Biochemist: The target is a DinB family protein from Marinoscillum: MNRKIQVHYDRLQAGKESLFRQLQPCSEDQLRWKPMGNQWSVLQVLDHLHFAESGSLNYCKKKLLAGDQMPRASLFNSVRMEVYDIILYSRIKIKAPAVVISPSNERNLEEMKSLFDQTSDDLKAFLDEYPDEFLNKGIYKHPMAGRITLPAMVKFFNAHLIHHRHQINRLLHQQA

The starting minibinder is: SKDEQKKRFAEFAQAIIESSNDGGGDSVLASVLKSMLRASAEDFLADDDDLDDDEFQLIFALLHPIDP

Backbone model:
Amino acid sequence: MNRKIQVHYDRLQAGKESLFRQLQPCSEDQLRWKPMGNQWSVLQVLDHLHFAESGSLNYCKKKLLAGDQMPRASLFNSVRMEVYDIILYSRIKIKAPAVVISPSNERNLEEMKSLFDQTSDDLKAFLDEYPDEFLNKGIYKHPMAGRITLPAMVKFFNAHLIHHRHQINRLLHQQA
Amino acid sequence: SKDEQKKRFAEFAQAIIESSNDGGGDSVLASVLKSMLRASAEDFLADDDDLDDDEFQLIFALLHPIDP
Repeated sequence: MNRKIQVHYDRLQAGKESLFRQLQPCSEDQLRWKPMGNQWSVLQVLDHLHFAESGSLNYCKKKLLAGDQMPRASLFNSVRMEVYDIILYSRIKIKAPAVVISPSNERNLEEMKSLFDQTSDDLKAFLDEYPDEFLNKGIYKHPMAGRITLPAMVKFFNAHLIHHRHQINRLLHQQA
Repeated sequence: SKDEQKKRFAEFAQAIIESSNDGGGDSVLASVLKSMLRASAEDFLADDDDLDDDEFQLIFALLHPIDP
């Protein structure tokens, strides 16, 4: 794995491990609790995080088949991604329209941990084999930043995890 | 289709911009997010990438994560 990616992958793994340790003592009722009809439970936030990472990885696997014909990542896209990461690390709430499909609340914590571990292993295998010559390619299509590099995508996964960890902490506090 | 995806993305981005105006939050951050959404919509419209249904749903999930 290239060093530019390795630091972000290692941080992501540590963040996931810390999150599941925090949730392990919680009861199934705490994890499935929904504050209001349209708000997510802790398990739904986990399902969303899994969907986001797994879907992003599958997109990259398809895009890699284009090889040298992958689009370039622009400097403007890189700057936008850095700004969005800073916003995601903050405790600022981002309201979304009600048109987004709700994540599943059906899996338990052990099932979610298993899915996270599978995606982490798949992500590692992909990052280990990713050619250094493609490091500047815009392999990933981010809706806020546009075409970004693979290191920037893994960095974004960290910011996305922290953003939703703030949400999970609020859900746990609301139950107290 | 690609044309439908572009329209859906632009409508979703516009809905987020309008929602942030109602939030009463910091106008500087709202302005930054609006500028980023407009630039991203232009890049999305110019990009010749055709997404399948699952990939398009991923775009919505990532554009603005639901945060109550």

Structural biologist: Every effect described here rests on a structure prediction model's interface score, so structures and outcomes alike are computed, not measured.

Biochemist: What does V32I+L62V+D67M do?

Structural biologist: Binder Val32 grazes target Val83, Leu62 rests on target Pro143 and Phe156, and Asp67 pairs with target Arg170. The design is inferior by the score, so the start remains the reference. No reliable pose emerges, but a shortened hydrophobic contact or lost salt bridge could contribute.

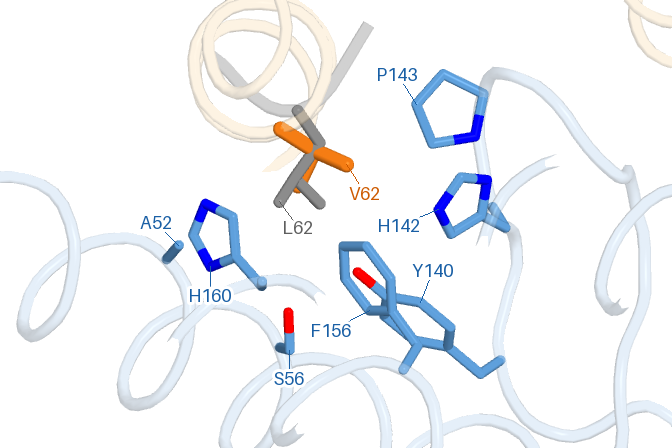
L62V near target Pro143 and Phe156, with the old side chain gray, the new orange and target residues blue. The close-ups each come from a single predicted structure, whose polar contacts are dashed; a bond that most other predictions lack is treated as absent in the text.

Biochemist: And S19K+M36F+P68Q?

Structural biologist: Binder Ser19 brushes target Lys95, Met36 meets target Arg80, Val83, Tyr84 and Met144, and Pro68 touches target Gln39. This design is predicted to bind more tightly and becomes the reference. Lys19 lies along target residues 95–97, Phe36 covers the target helix, and Gln68 makes little contact. Added packing may help, though no swap is isolated.

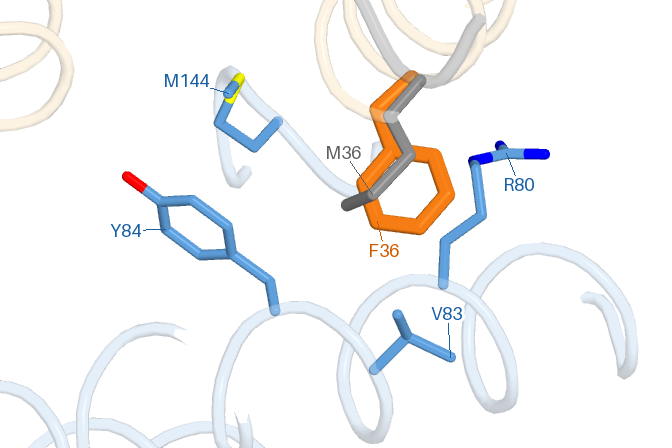
M36F beside target Arg80, Val83, Tyr84 and Met144.

Biochemist: What about A39H+D43A+L63K?

Structural biologist: Binder Ala39 touches target Arg80, Asp43 hydrogen-bonds to target Asn77, and Leu63 sits against target Pro143 and Met144. The swaps are predicted to be very damaging, leaving the pose uncertain. Lysine's charge probably suits that nonpolar patch poorly.

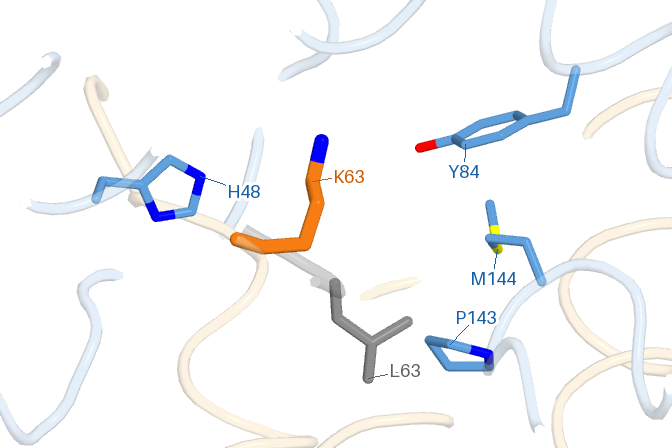
L63K, overlaid on the earlier pose, near target Pro143 and Met144.

Biochemist: How does L29S+D50S+D67E fare?

Structural biologist: Binder Leu29 contacts target Ile94, and Asp50 skims target Lys62. Asp67 bonds to the target backbone at Ile94 and Ala96 and pairs with target Arg170. Predicted binding is much weaker. Without a dependable pose, lost leucine packing is only a possible cause.

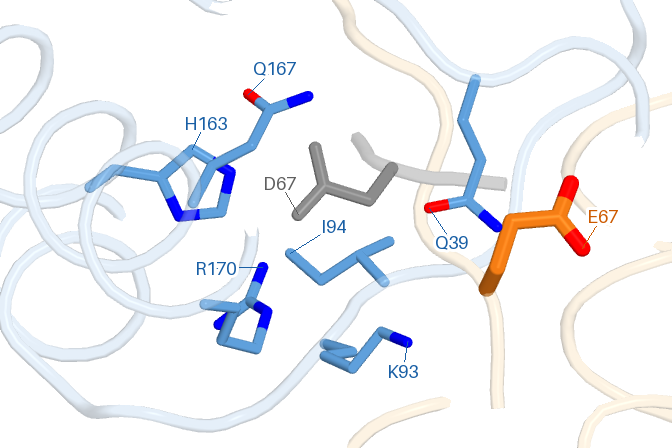
D67E, overlaid on the earlier pose, near target Lys93, Ile94 and Arg170.

Biochemist: And E55R+L62F, in the third helix?

Structural biologist: Binder Glu55 forms a salt bridge with target Lys62, while Leu62 meets target Pro143 and Phe156. The pair is predicted to destabilize the complex greatly, and placement is unclear. Arginine may repel the lysine, and phenylalanine may crowd a leucine-sized space.

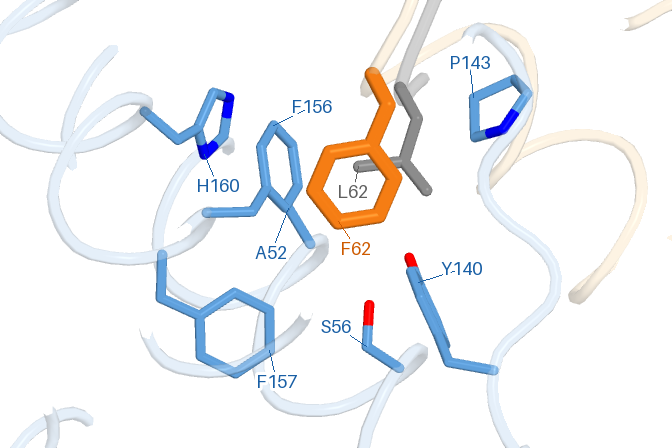
L62F among target Tyr140, Pro143, Phe156 and His160.

Biochemist: What happens with L37M+D49Y?

Structural biologist: Binder Leu37 touches target Met144, and the loop's Asp49 engages target Tyr59, Lys63 and Arg147. By the score, this is inferior. Met37 keeps its contact, but Tyr49 finds no steady partner, suggesting that the lost salt bridges matter.

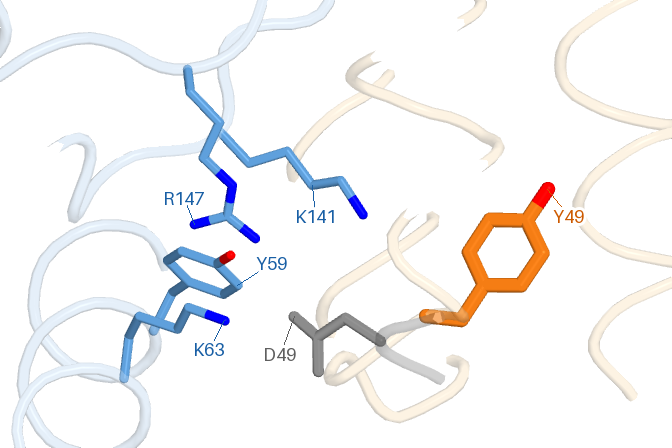
D49Y near target Tyr59, Lys63 and Arg147.

Biochemist: And L37D+E55F?

Structural biologist: Binder Leu37 leans on target Met144, and Glu55 on target Tyr59 and Lys62. The design is predicted to bind far more weakly, with no trustworthy pose. Plausibly it suffers from putting charge against methionine while removing a salt bridge.

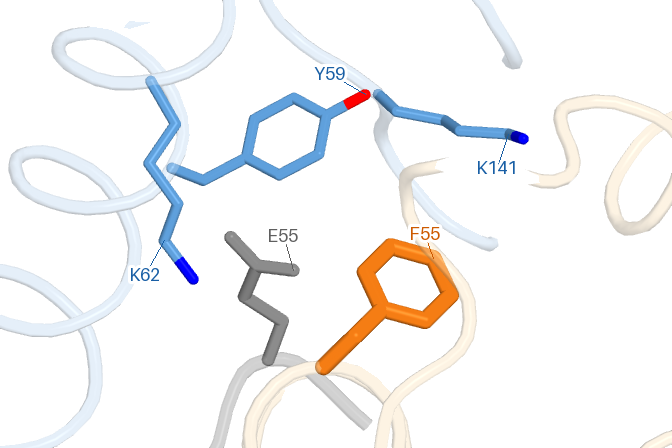
E55F beside target Tyr59 and Lys62.

Biochemist: What of L33F+D43E+D47V?

Structural biologist: Binder Leu33 contacts target Ile94 and Met144, Asp43 bonds to target Asn77, and Asp47 bridges target Lys141 and Arg147. This is far inferior by the score. The pose is unresolved, but valine cannot form salt bridges, and phenylalanine may fit badly.

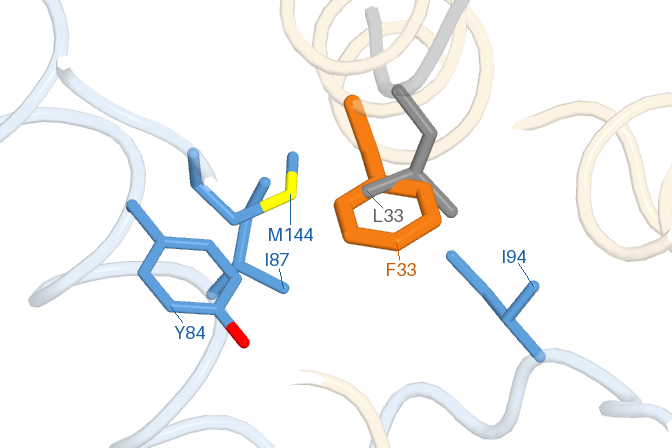
L33F among target Tyr84, Ile87, Ile94 and Met144.

Biochemist: How about L29V+P65T?

Structural biologist: Binder Leu29 touches target Ile94, while Pro65 meets target His160 and His163. The swaps are predicted to stabilize the complex, giving a new reference. Val29 settles against target Ile87 and Ile92, and Thr65 hydrogen-bonds to target His48 and His160. A hydroxyl likely suits these histidines, although either swap could be responsible.

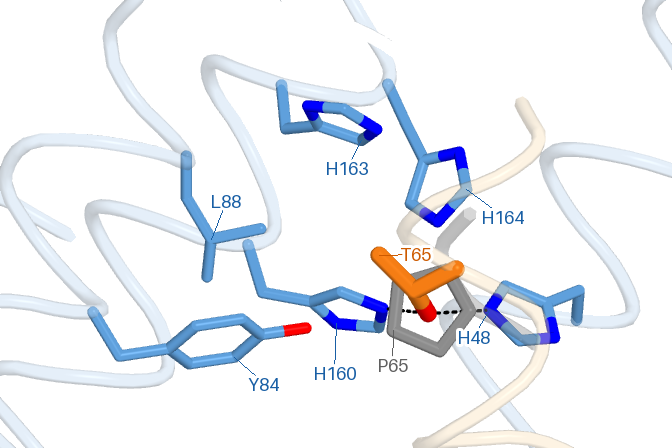
P65T among target His48, His160, His163 and His164.

Biochemist: And D47E+L63E?

Structural biologist: Binder Asp47 pairs with target Lys141 and Arg147, and Leu63 rests on target Pro143. The combination is predicted to be severely damaging. Glu47 retains both salt bridges, whereas Glu63 hardly reaches the target. As with lysine there, charge seems a poor substitute for hydrophobic packing.

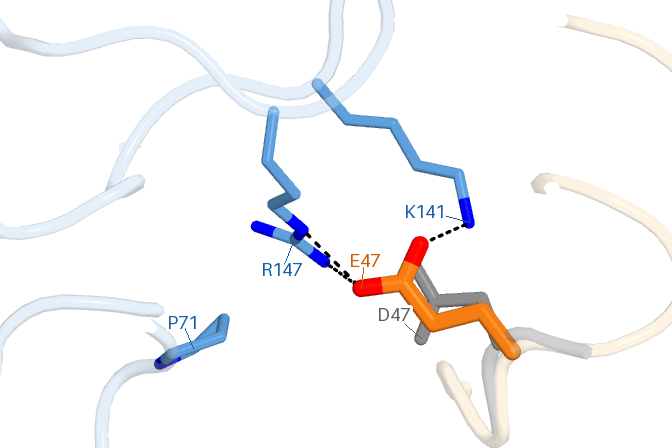
D47E beside target Lys141 and Arg147.

Biochemist: What does S20E+Q68H do?

Structural biologist: Binder Ser20 grazes target Ile94 and Lys95. In this reference, Gln68 nestles against target Trp40 and His164 and bonds to target Gln167 and Arg170. Weaker binding is predicted. Glu20 gains a bond to target Lys95's backbone, but His68 loses those terminal contacts, probably the greater effect.

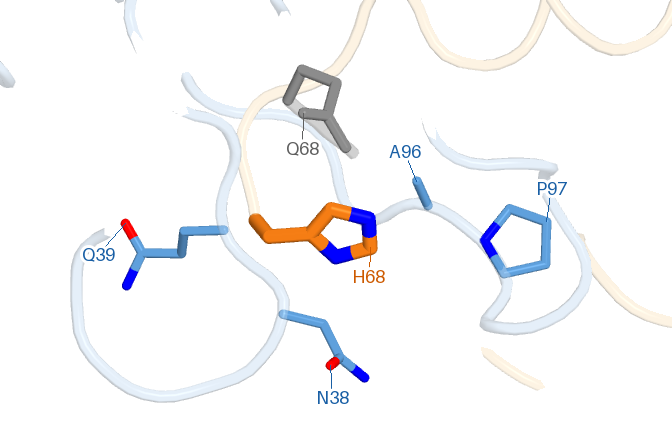
Q68H, with the old binder overlaid on the new pose, near target Gln39 and Ala96.

Biochemist: And A15Q+F36L+Q57E?

Structural biologist: Binder Ala15 touches target Pro97, Phe36 covers target Arg80, Val83 and Met144, and Gln57 skims target Phe51. The design is inferior by the score. Gln15 and Glu57 change few contacts, while Leu36 trades target Val83 for Tyr84. The contacts offer no clear explanation.

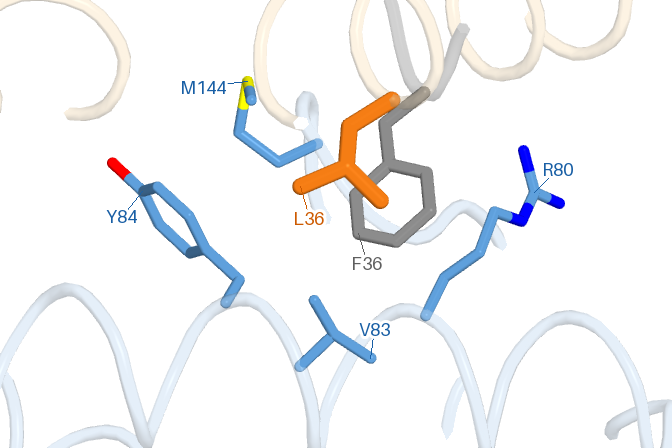
F36L near target Arg80, Val83, Tyr84 and Met144.

Biochemist: What about F9A+H64R?

Structural biologist: Binder Phe9 just brushes target Pro143, while His64 contacts target Trp40 and Val99 and bonds to target Pro97's backbone. These swaps are predicted to destabilize the complex. Arg64 keeps the packing without that bond. Ala9 has no steady contact and might support the binder's fold less well.

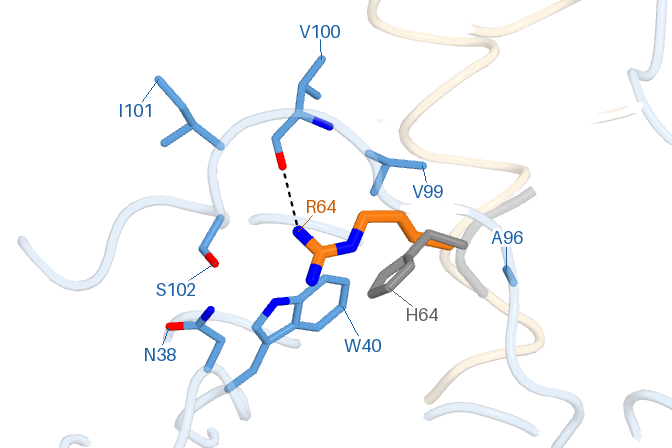
H64R beside target Trp40 and Val99.

Biochemist: How does F36L+T65N compare?

Structural biologist: Binder Phe36 lies against target Arg80, Val83 and Met144, and Thr65 bonds to target His48 and His160. The design is predicted to bind more weakly. Leu36 again loses target Val83, and Asn65's side chain bonds to target Tyr84 instead of the histidines. Either loss could matter.

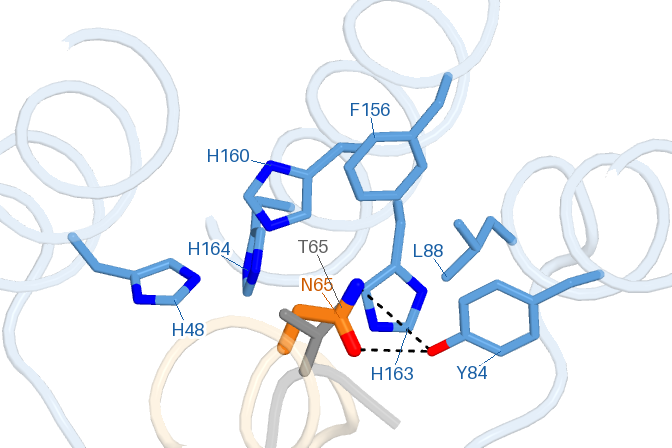
T65N among target His48, Tyr84 and His160.

Biochemist: And S40V+F44I+H64Q?

Structural biologist: Binder Ser40 bonds to target Arg80 and the target backbone at Pro143 and Met144. Phe44 touches target Lys141, and His64 meets target Trp40, Pro97 and Val99. Superior by the score, this becomes the reference. Val40 lines target residues 143–146, Ile44 reaches target Pro143, and Gln64 bonds to target Ile101's backbone. Nonpolar coverage of the Pro143 loop may help, but the swaps cannot be separated.

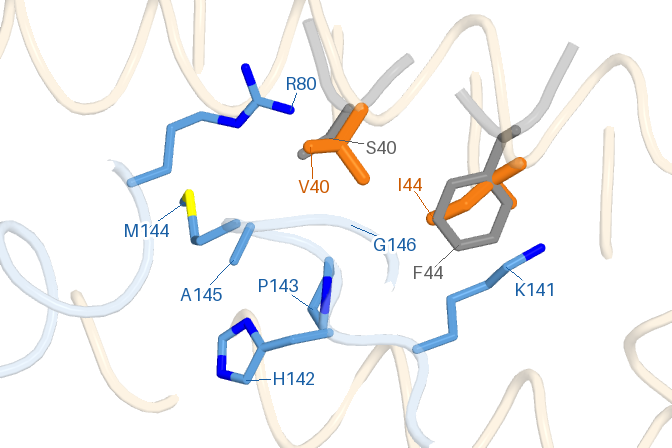
S40V and F44I along target Lys141 through Gly146.

Biochemist: What happens with A30M+L33F+F36Y?

Structural biologist: On the binder's second helix, Ala30 grazes target Ile94, Leu33 contacts target Tyr84 and Ile87, and Phe36 meets target Arg80, Val83 and Met144. The trio is predicted to destabilize the complex sharply. Met30 lacks a steady partner, Phe33 contacts only target Ile94, and Tyr36 only target Arg80. Extra bulk probably spoils the fit.

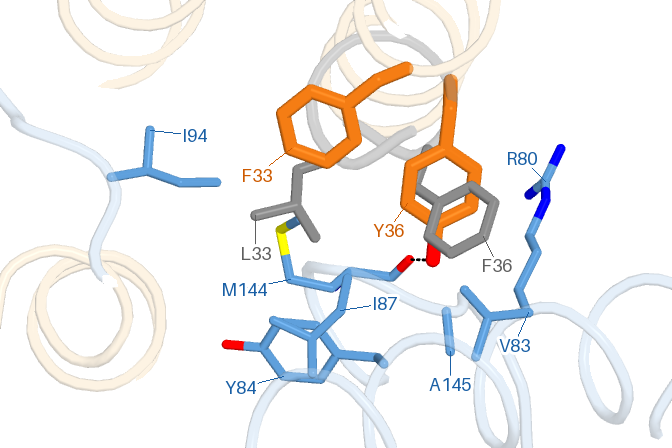
F36Y and L33F near target Arg80, Tyr84, Ile87 and Ile94.

Biochemist: And F12Y+G23D?

Structural biologist: Binder Phe12 rests on target Pro97 and Val99, while Gly23 has no lasting contact. The pair is predicted to be advantageous and joins the reference. Tyr12 keeps the packing and bonds to target Pro97's backbone, while Asp23 pairs with target Lys95. Either added polar contact could explain the gain.

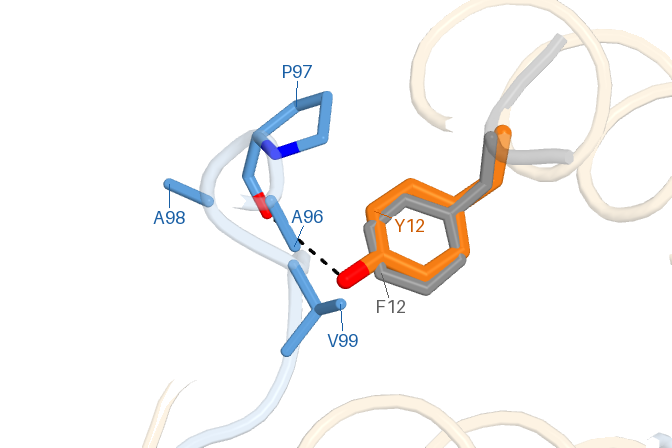
F12Y beside target Pro97 and Val99.

Biochemist: What about R8L+A15K+I16L?

Structural biologist: In the binder's first helix, Arg8 has no steady target partner, while Ala15 and Ile16 touch target Pro97. Much weaker binding is predicted. Leu8 remains unengaged, Lys15 and Leu16 still meet that proline, and binder Tyr12 loses target Val99. These modest shifts don't explain so large a drop.

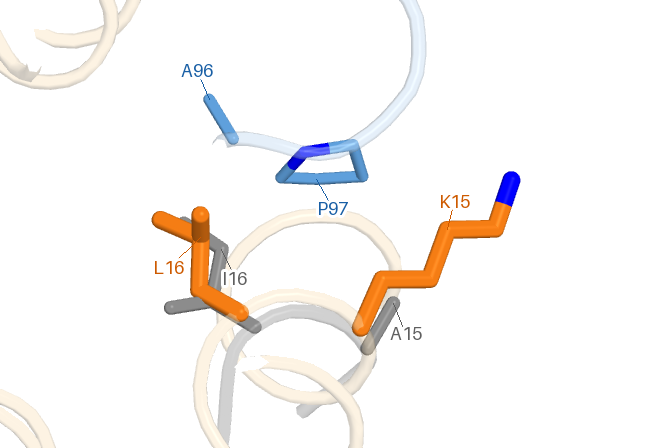
I16L and A15K beside target Ala96 and Pro97.

Biochemist: Which design is best overall?

Structural biologist: The one combining S19K+M36F+P68Q, L29V+P65T, S40V+F44I+H64Q and F12Y+G23D. It is far superior to the start by the score, with a confidently predicted interface: SKDEQKKRFAEYAQAIIEKSNDDGGDSVVASVLKSFLRAVAEDILADDDDLDDDEFQLIFALLQTIDQ

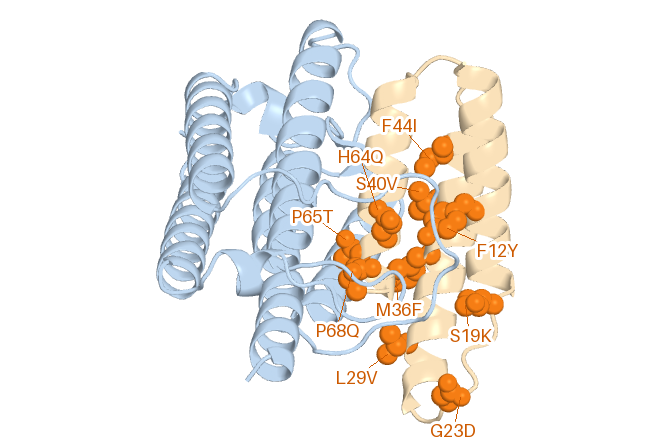
The final complex, with the target pale blue, the binder pale orange and side chains that differ from the start as orange spheres.

Biochemist: So what does this target want from a binder?

Structural biologist: Because the swaps come in groups, individual preferences are inferences. The predictions favor a hydrophobic center, with binder Leu37, Val40, Leu62 and Leu63 around target Pro143 and Met144, and binder Val29, Leu33 and Phe36 along the target helix spanning Arg80 to Ile87.

Around it, they favor acidic side chains at binder positions 23, 47, 50 and 55, facing target lysines and Arg147. They also favor hydrogen-bonding groups: binder Thr65 at the target's histidine cluster, Tyr12 and Gln64 at its backbone, and Gln68 at its Gln167. They argue against charge at binder positions 37 and 63, resizing Leu62, crowding positions 30, 33 and 36 together, and removing the acids that form salt bridges.